How could a small helical protein hold on to a stretch of strands and loops where greasy side chains sat among polar ones? It had to cover the nonpolar surface without stranding polar groups away from water. That was the problem posed by large ribosomal subunit protein bL21 from Chlorobiales.

The target had this sequence: MQALIEISDKQYLVKKGDTLFVPRQQTAIGDTMEISSMATIDGANTVLNPAVSVKAKVLGHVKDDKVVVFKKKRRKRYQSRNGHRQQMTQIEVVSL

The starting minibinder, 87 residues long, had this one: DELEEQIRALRDLIRLVRRSSLSEREKRRYIRVIRRRIRRLRRALRFGSRRERRRLARRNFFILLLYPAMKGNPEQMIQVMVQLMEQ

Every structure was modeled, and every effect on binding was a prediction drawn from those models rather than a measurement. Each design added one mutation to the parent sequence, meaning the best design up to that point.

The first design carried Q87R, and its predicted binding was on par with that of the parent sequence. The binder's last residue, a loop glutamine, had only grazed target Leu48 and Asn49, and arginine brushed target Gln11 and Met38 just as lightly. Trading one marginal contact for another apparently mattered little, and glutamine stayed.

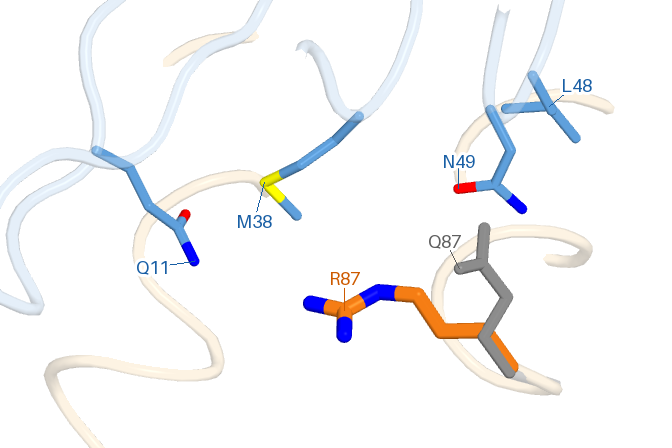
Q87R is shown with the old side chain in gray, the new one in orange, and target Gln11, Met38, Leu48 and Asn49 in blue. Here and below, any dashes link polar atoms that lie close in one sampled model; the description keeps to bonds found in a majority of the models.

When L65G was introduced into the parent sequence, predicted binding declined. Leu65, in the binder's third helix, had rested against target Gln11 and Tyr12, whereas the glycine variant could not be placed reliably. Glycine offered no side chain to cover that surface, and its flexibility may also have weakened the helix.

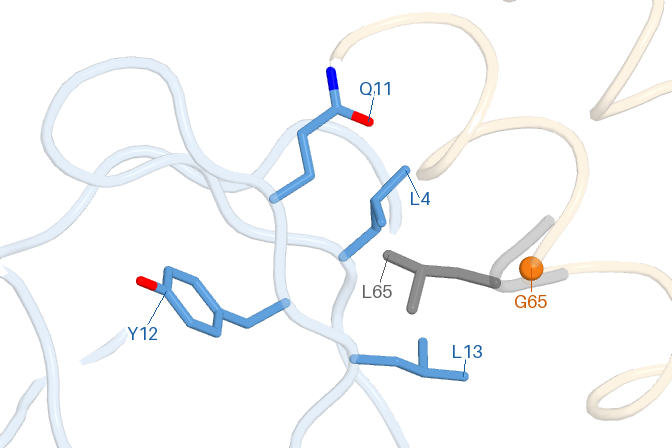
L65G is overlaid on the parent complex beside target Leu4, Gln11, Tyr12 and Leu13.

L65S left the binder's modeled hold on the target looser than the parent's. Again no dependable complex emerged. Serine, short and polar, was probably a poor substitute for the hydrocarbon that leucine laid against target Gln11 and Tyr12, and leucine was kept.

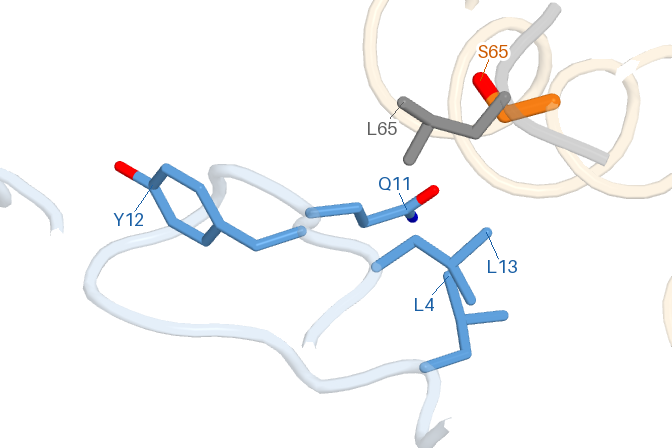
L65S is superimposed on the parent complex near target Leu4, Gln11, Tyr12 and Leu13.

For R59H, the computation gave weaker binding than for the parent. Binder Arg59, in the third helix, had made a backbone hydrogen bond to target Gln11, and with histidine the binding geometry became uncertain. A backbone bond did not in itself require arginine, so the contacts left this result unexplained.

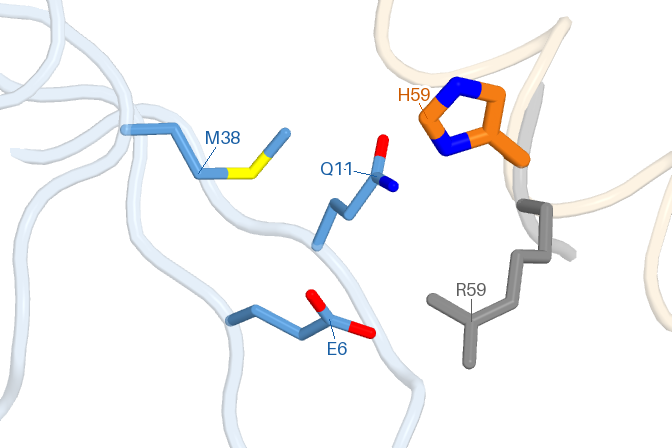
R59H is laid onto the parent complex with target Glu6, Gln11 and Met38.

Relative to the parent sequence, L84V seemed to leave predicted complex formation unaffected. In the binder's fourth helix, leucine had leaned on target Leu48, while the shorter valine only skimmed target Leu4 and Met38. That packing was apparently dispensable here, but with nothing gained, the starting sequence remained the parent.

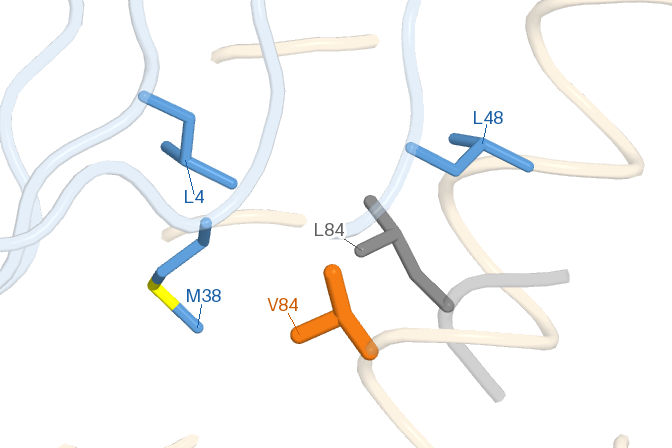
L84V appears with target Leu4, Met38 and Leu48.

The next design carried N73Y, and its predicted binding was far stronger than the parent's. In the loop between the binder's third and fourth helices, asparagine had scarcely reached target Gly43 and Ala44. Tyrosine settled against both. Such small residues tend to leave a loop's backbone exposed, which plausibly suited a broad, flat ring. Binder Leu66 also gained packing against target Ile41, and binder Met70 against target Thr46, suggesting a better fit beyond the loop. N73Y was carried forward.

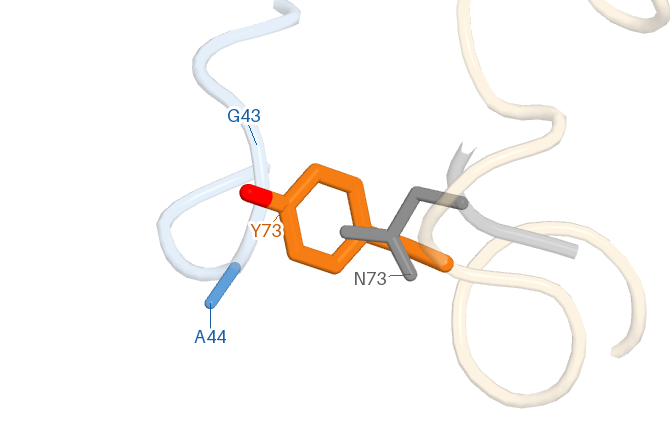
N73Y is shown beside target Gly43 and Ala44.

When L66H entered this new parent sequence, predicted binding declined sharply. Leu66, in the binder's third helix, had lain against target Ile41, and the histidine variant had no trustworthy placement. A polar ring was probably a poor partner for that purely hydrocarbon side chain.

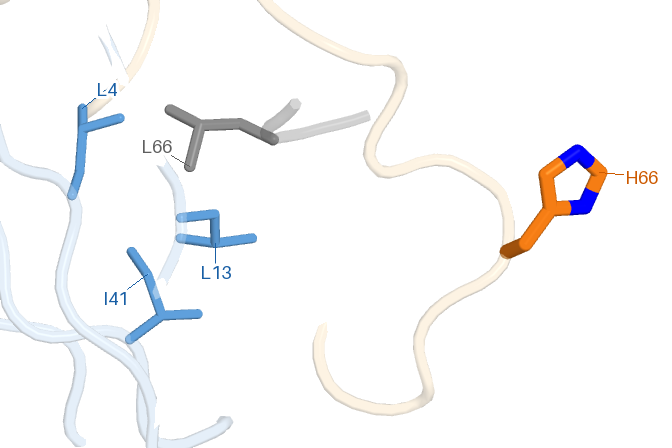
L66H is overlaid on the parent complex with target Leu4, Leu13 and Ile41.

L66Y left the modeled grip much looser than the parent's. Where binder Leu66 had met target Ile41, no clear arrangement could be assigned to tyrosine. Taken with histidine, this suggested that the position suited an aliphatic side chain better than a rigid ring bearing polar atoms.

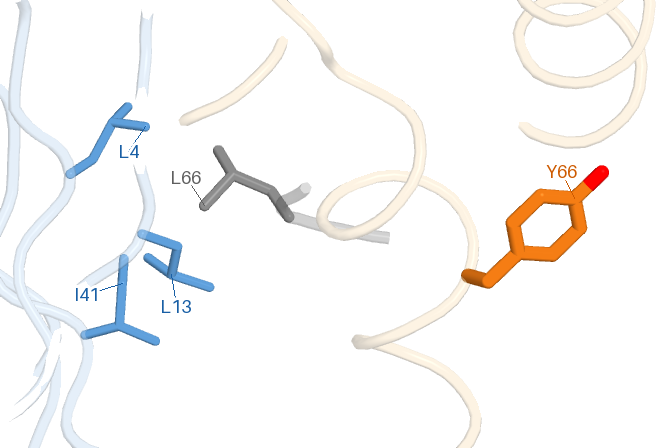
L66Y is laid onto the parent complex near target Leu4, Leu13 and Ile41.

Computed binding for Y73F was weaker than for the parent. Phenylalanine in the binder's loop still covered target Gly43 and Ala44, as tyrosine had, so the ring appeared sufficient for that contact. The missing hydroxyl evidently contributed something, although the contacts did not reveal what.

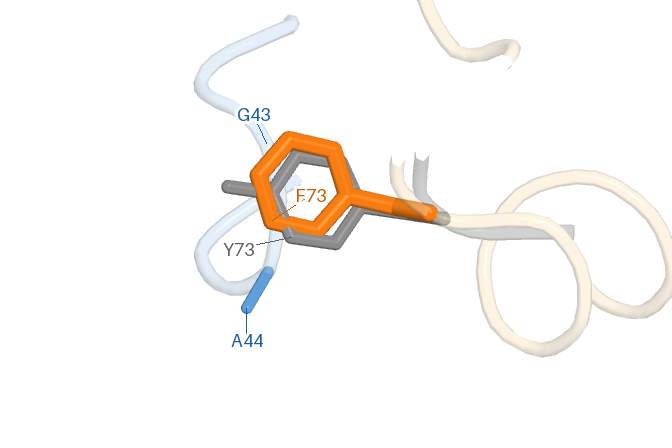
Y73F appears alongside target Gly43 and Ala44.

Compared with the parent sequence, M70N seemed to strongly disfavor complex formation in the model. From the binder's third helix, methionine had spanned target Ile41 and Thr46, and the asparagine variant found no convincing position. A short amide probably lacked both the reach and the nonpolar character to cover those strand residues.

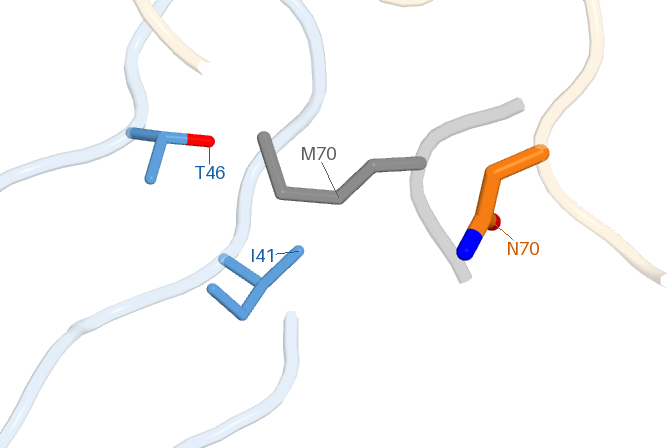
M70N is superimposed on the parent complex beside target Ile41 and Thr46.

The design with Q76D was assessed next, and its predicted binding was far weaker than the parent's. Gln76, in the binder's fourth helix, had sat against target Ala44, and in the starting design it had also formed hydrogen bonds to target Thr46 and the backbone of Gly43 and Ala44. The aspartate complex was too uncertain to interpret. Shorter, charged and unable to donate hydrogen bonds, aspartate was probably ill matched to that loop.

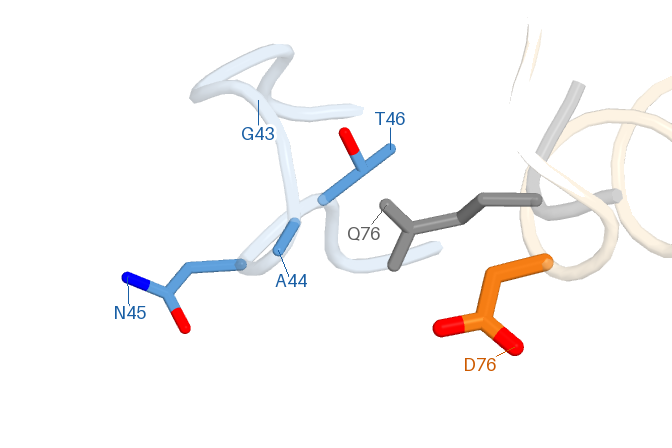
Q76D is overlaid on the parent complex with target Gly43, Ala44, Asn45 and Thr46.

When L64P was put into the parent sequence, predicted binding fell steeply. Binder Leu64 had made no consistent contact with the target, yet the variant could not be positioned with confidence. Proline, with its constrained ring and no backbone amide hydrogen, likely distorted the third helix, which carried much of the interface.

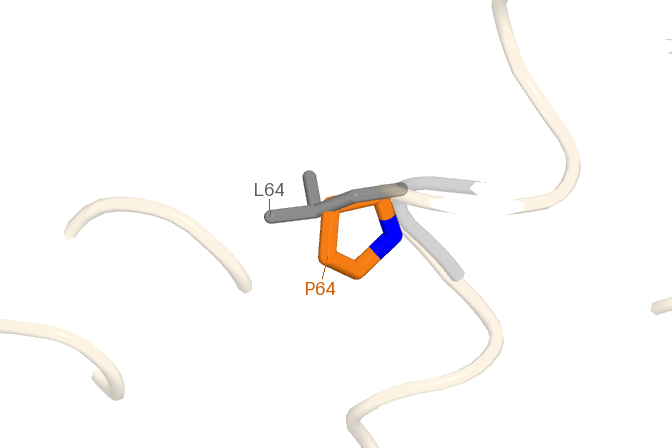
L64P is shown with no target residue near enough to draw.

N60V left the expected hold much looser than the parent's. Binder Asn60, also in the third helix, had only brushed target Gln11, and valine yielded no reliable complex. So faint a contact did not explain so large a loss, though valine's branching near the backbone may have suited the helix poorly.

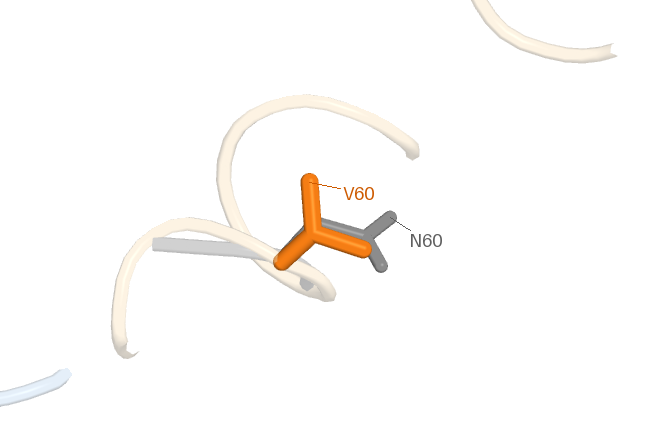
N60V appears in close-up, with no target residue within drawing range.

For M70H, the calculation gave far weaker binding than for the parent. Binder Met70 had contacted target Ile41 and Thr46, while histidine left the arrangement unresolved. With both an amide and a polar ring faring badly, the likeliest requirement was a flexible, nonpolar chain.

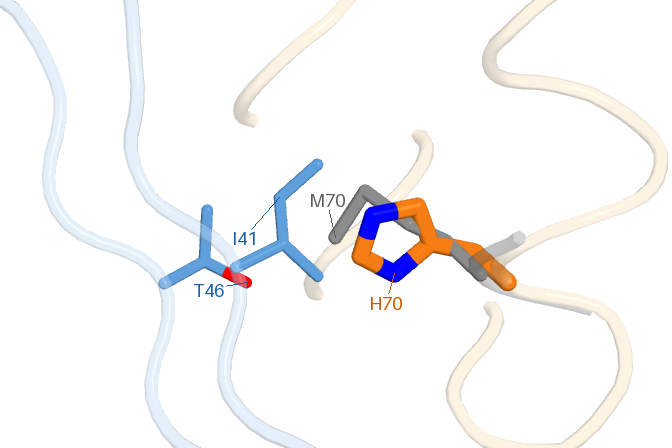
M70H is shown with target Ile41 and Thr46.

Against the parent sequence, Y73I seemed to make the predicted complex much less favorable. The binder's ring over target Gly43 and Ala44 was gone, and no well-defined binding mode remained. Since phenylalanine had preserved that contact at a smaller cost, a flat aromatic face appeared to matter more than greasiness alone.

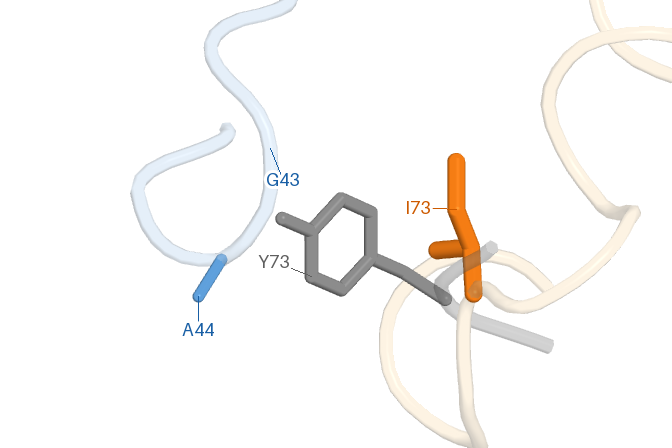
Y73I is laid onto the parent complex beside target Gly43 and Ala44.

The following design carried L65D, and its predicted binding was far weaker than the parent's. Binder Leu65 by now nestled against target Gln11, Tyr12 and Leu13, whereas the aspartate variant had no credible placement. Pulling a carboxylate out of water there was probably costly. Like glycine and serine, aspartate pointed to a need for nonpolar bulk.

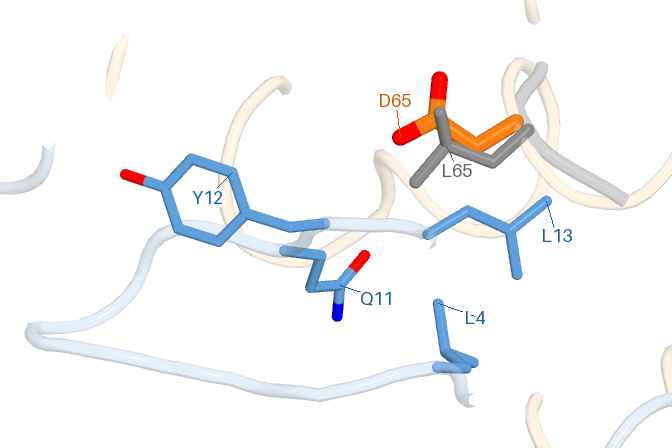
L65D is superimposed on the parent complex near target Leu4, Gln11, Tyr12 and Leu13.

When V80L was introduced into the parent sequence, predicted binding improved. In the binder's fourth helix, valine had packed only against target Thr46, while the longer leucine also reached target Ala39 and Ile41, plausibly burying more nonpolar surface. Binder Leu84 gained target Leu4, and binder Gln87 now met target Leu48 and formed a hydrogen bond to Asn49. In exchange, binder Leu66 lost its packing against target Ile41, as did binder Met70 against target Thr46. The gains apparently outweighed the losses, and V80L joined N73Y in the parent.

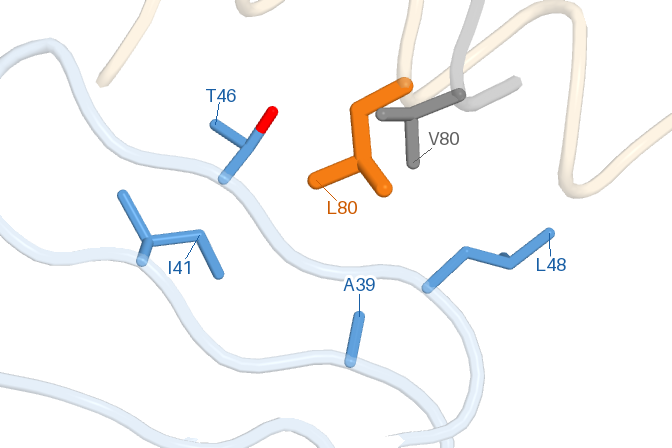
V80L appears among target Ala39, Ile41, Thr46 and Leu48.

F62N left the modeled hold far looser than that of the updated parent. Phe62, in the binder's third helix, had pressed against target Leu4 and Gln11 and made a backbone hydrogen bond to Gln11, which asparagine merely grazed. The backbone hydrogen bonds from binder Arg59 and Phe61 to target Gln11 vanished too, suggesting that the ring had held this whole stretch in place. Binder Met70 regained target Thr46, and binder Arg58 no longer sat near the like charge of target Lys10, but these changes did not compensate.

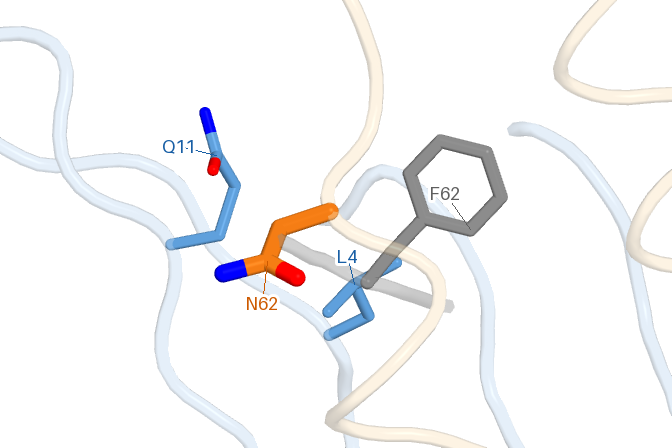
F62N is shown beside target Leu4 and Gln11.

Computed binding for V17A was tighter than for the parent. Neither valine nor alanine, in the binder's first helix, made lasting contact with the target, so the interface offered no explanation. Alanine's greater preference for helices may have helped the fold. The mutation was kept.

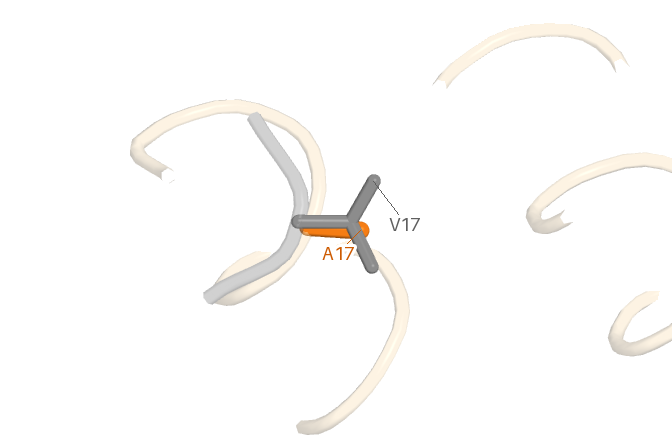
V17A is shown with no target residue close enough to include.

The best design overall was therefore V17A+N73Y+V80L, predicted to bind far better than the start, with a confidently modeled interface.

Its sequence was: DELEEQIRALRDLIRLARRSSLSEREKRRYIRVIRRRIRRLRRALRFGSRRERRRLARRNFFILLLYPAMKGYPEQMIQLMVQLMEQ

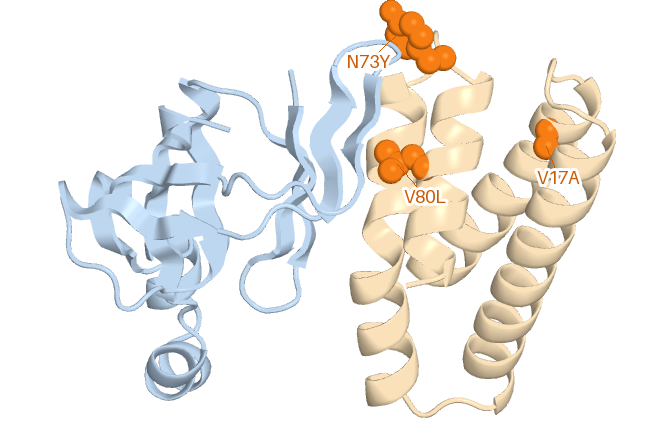
The whole final complex is shown with the target in pale blue, the binder in pale orange and the side chains of V17A+N73Y+V80L as orange spheres.

What, then, did this target want? Along the binder's third helix, the predictions favored nonpolar bulk: Phe62 against target Leu4 and Gln11, amid backbone hydrogen bonds to Gln11; Leu65 across target Gln11, Tyr12 and Leu13; and a flexible Met70 against target Ile41. Over the target's Gly43 and Ala44 loop, they favored an aromatic ring at binder position 73, preferably tyrosine, with neutral Gln76 nearby. At binder position 80, they preferred leucine's reach across target Ala39, Ile41 and Thr46. Away from the interface, alanine was favored over valine at binder position 17, while positions 84 and 87 each tolerated the one change tried in the starting sequence.

The predictions disfavored small or polar replacements at binder positions 62, 65 and 70, aspartate at 65 or 76, polar rings at 66, loss of the ring at 73, and proline within the third helix. They also favored keeping binder Arg59 and Asn60, even though their contacts did not show why.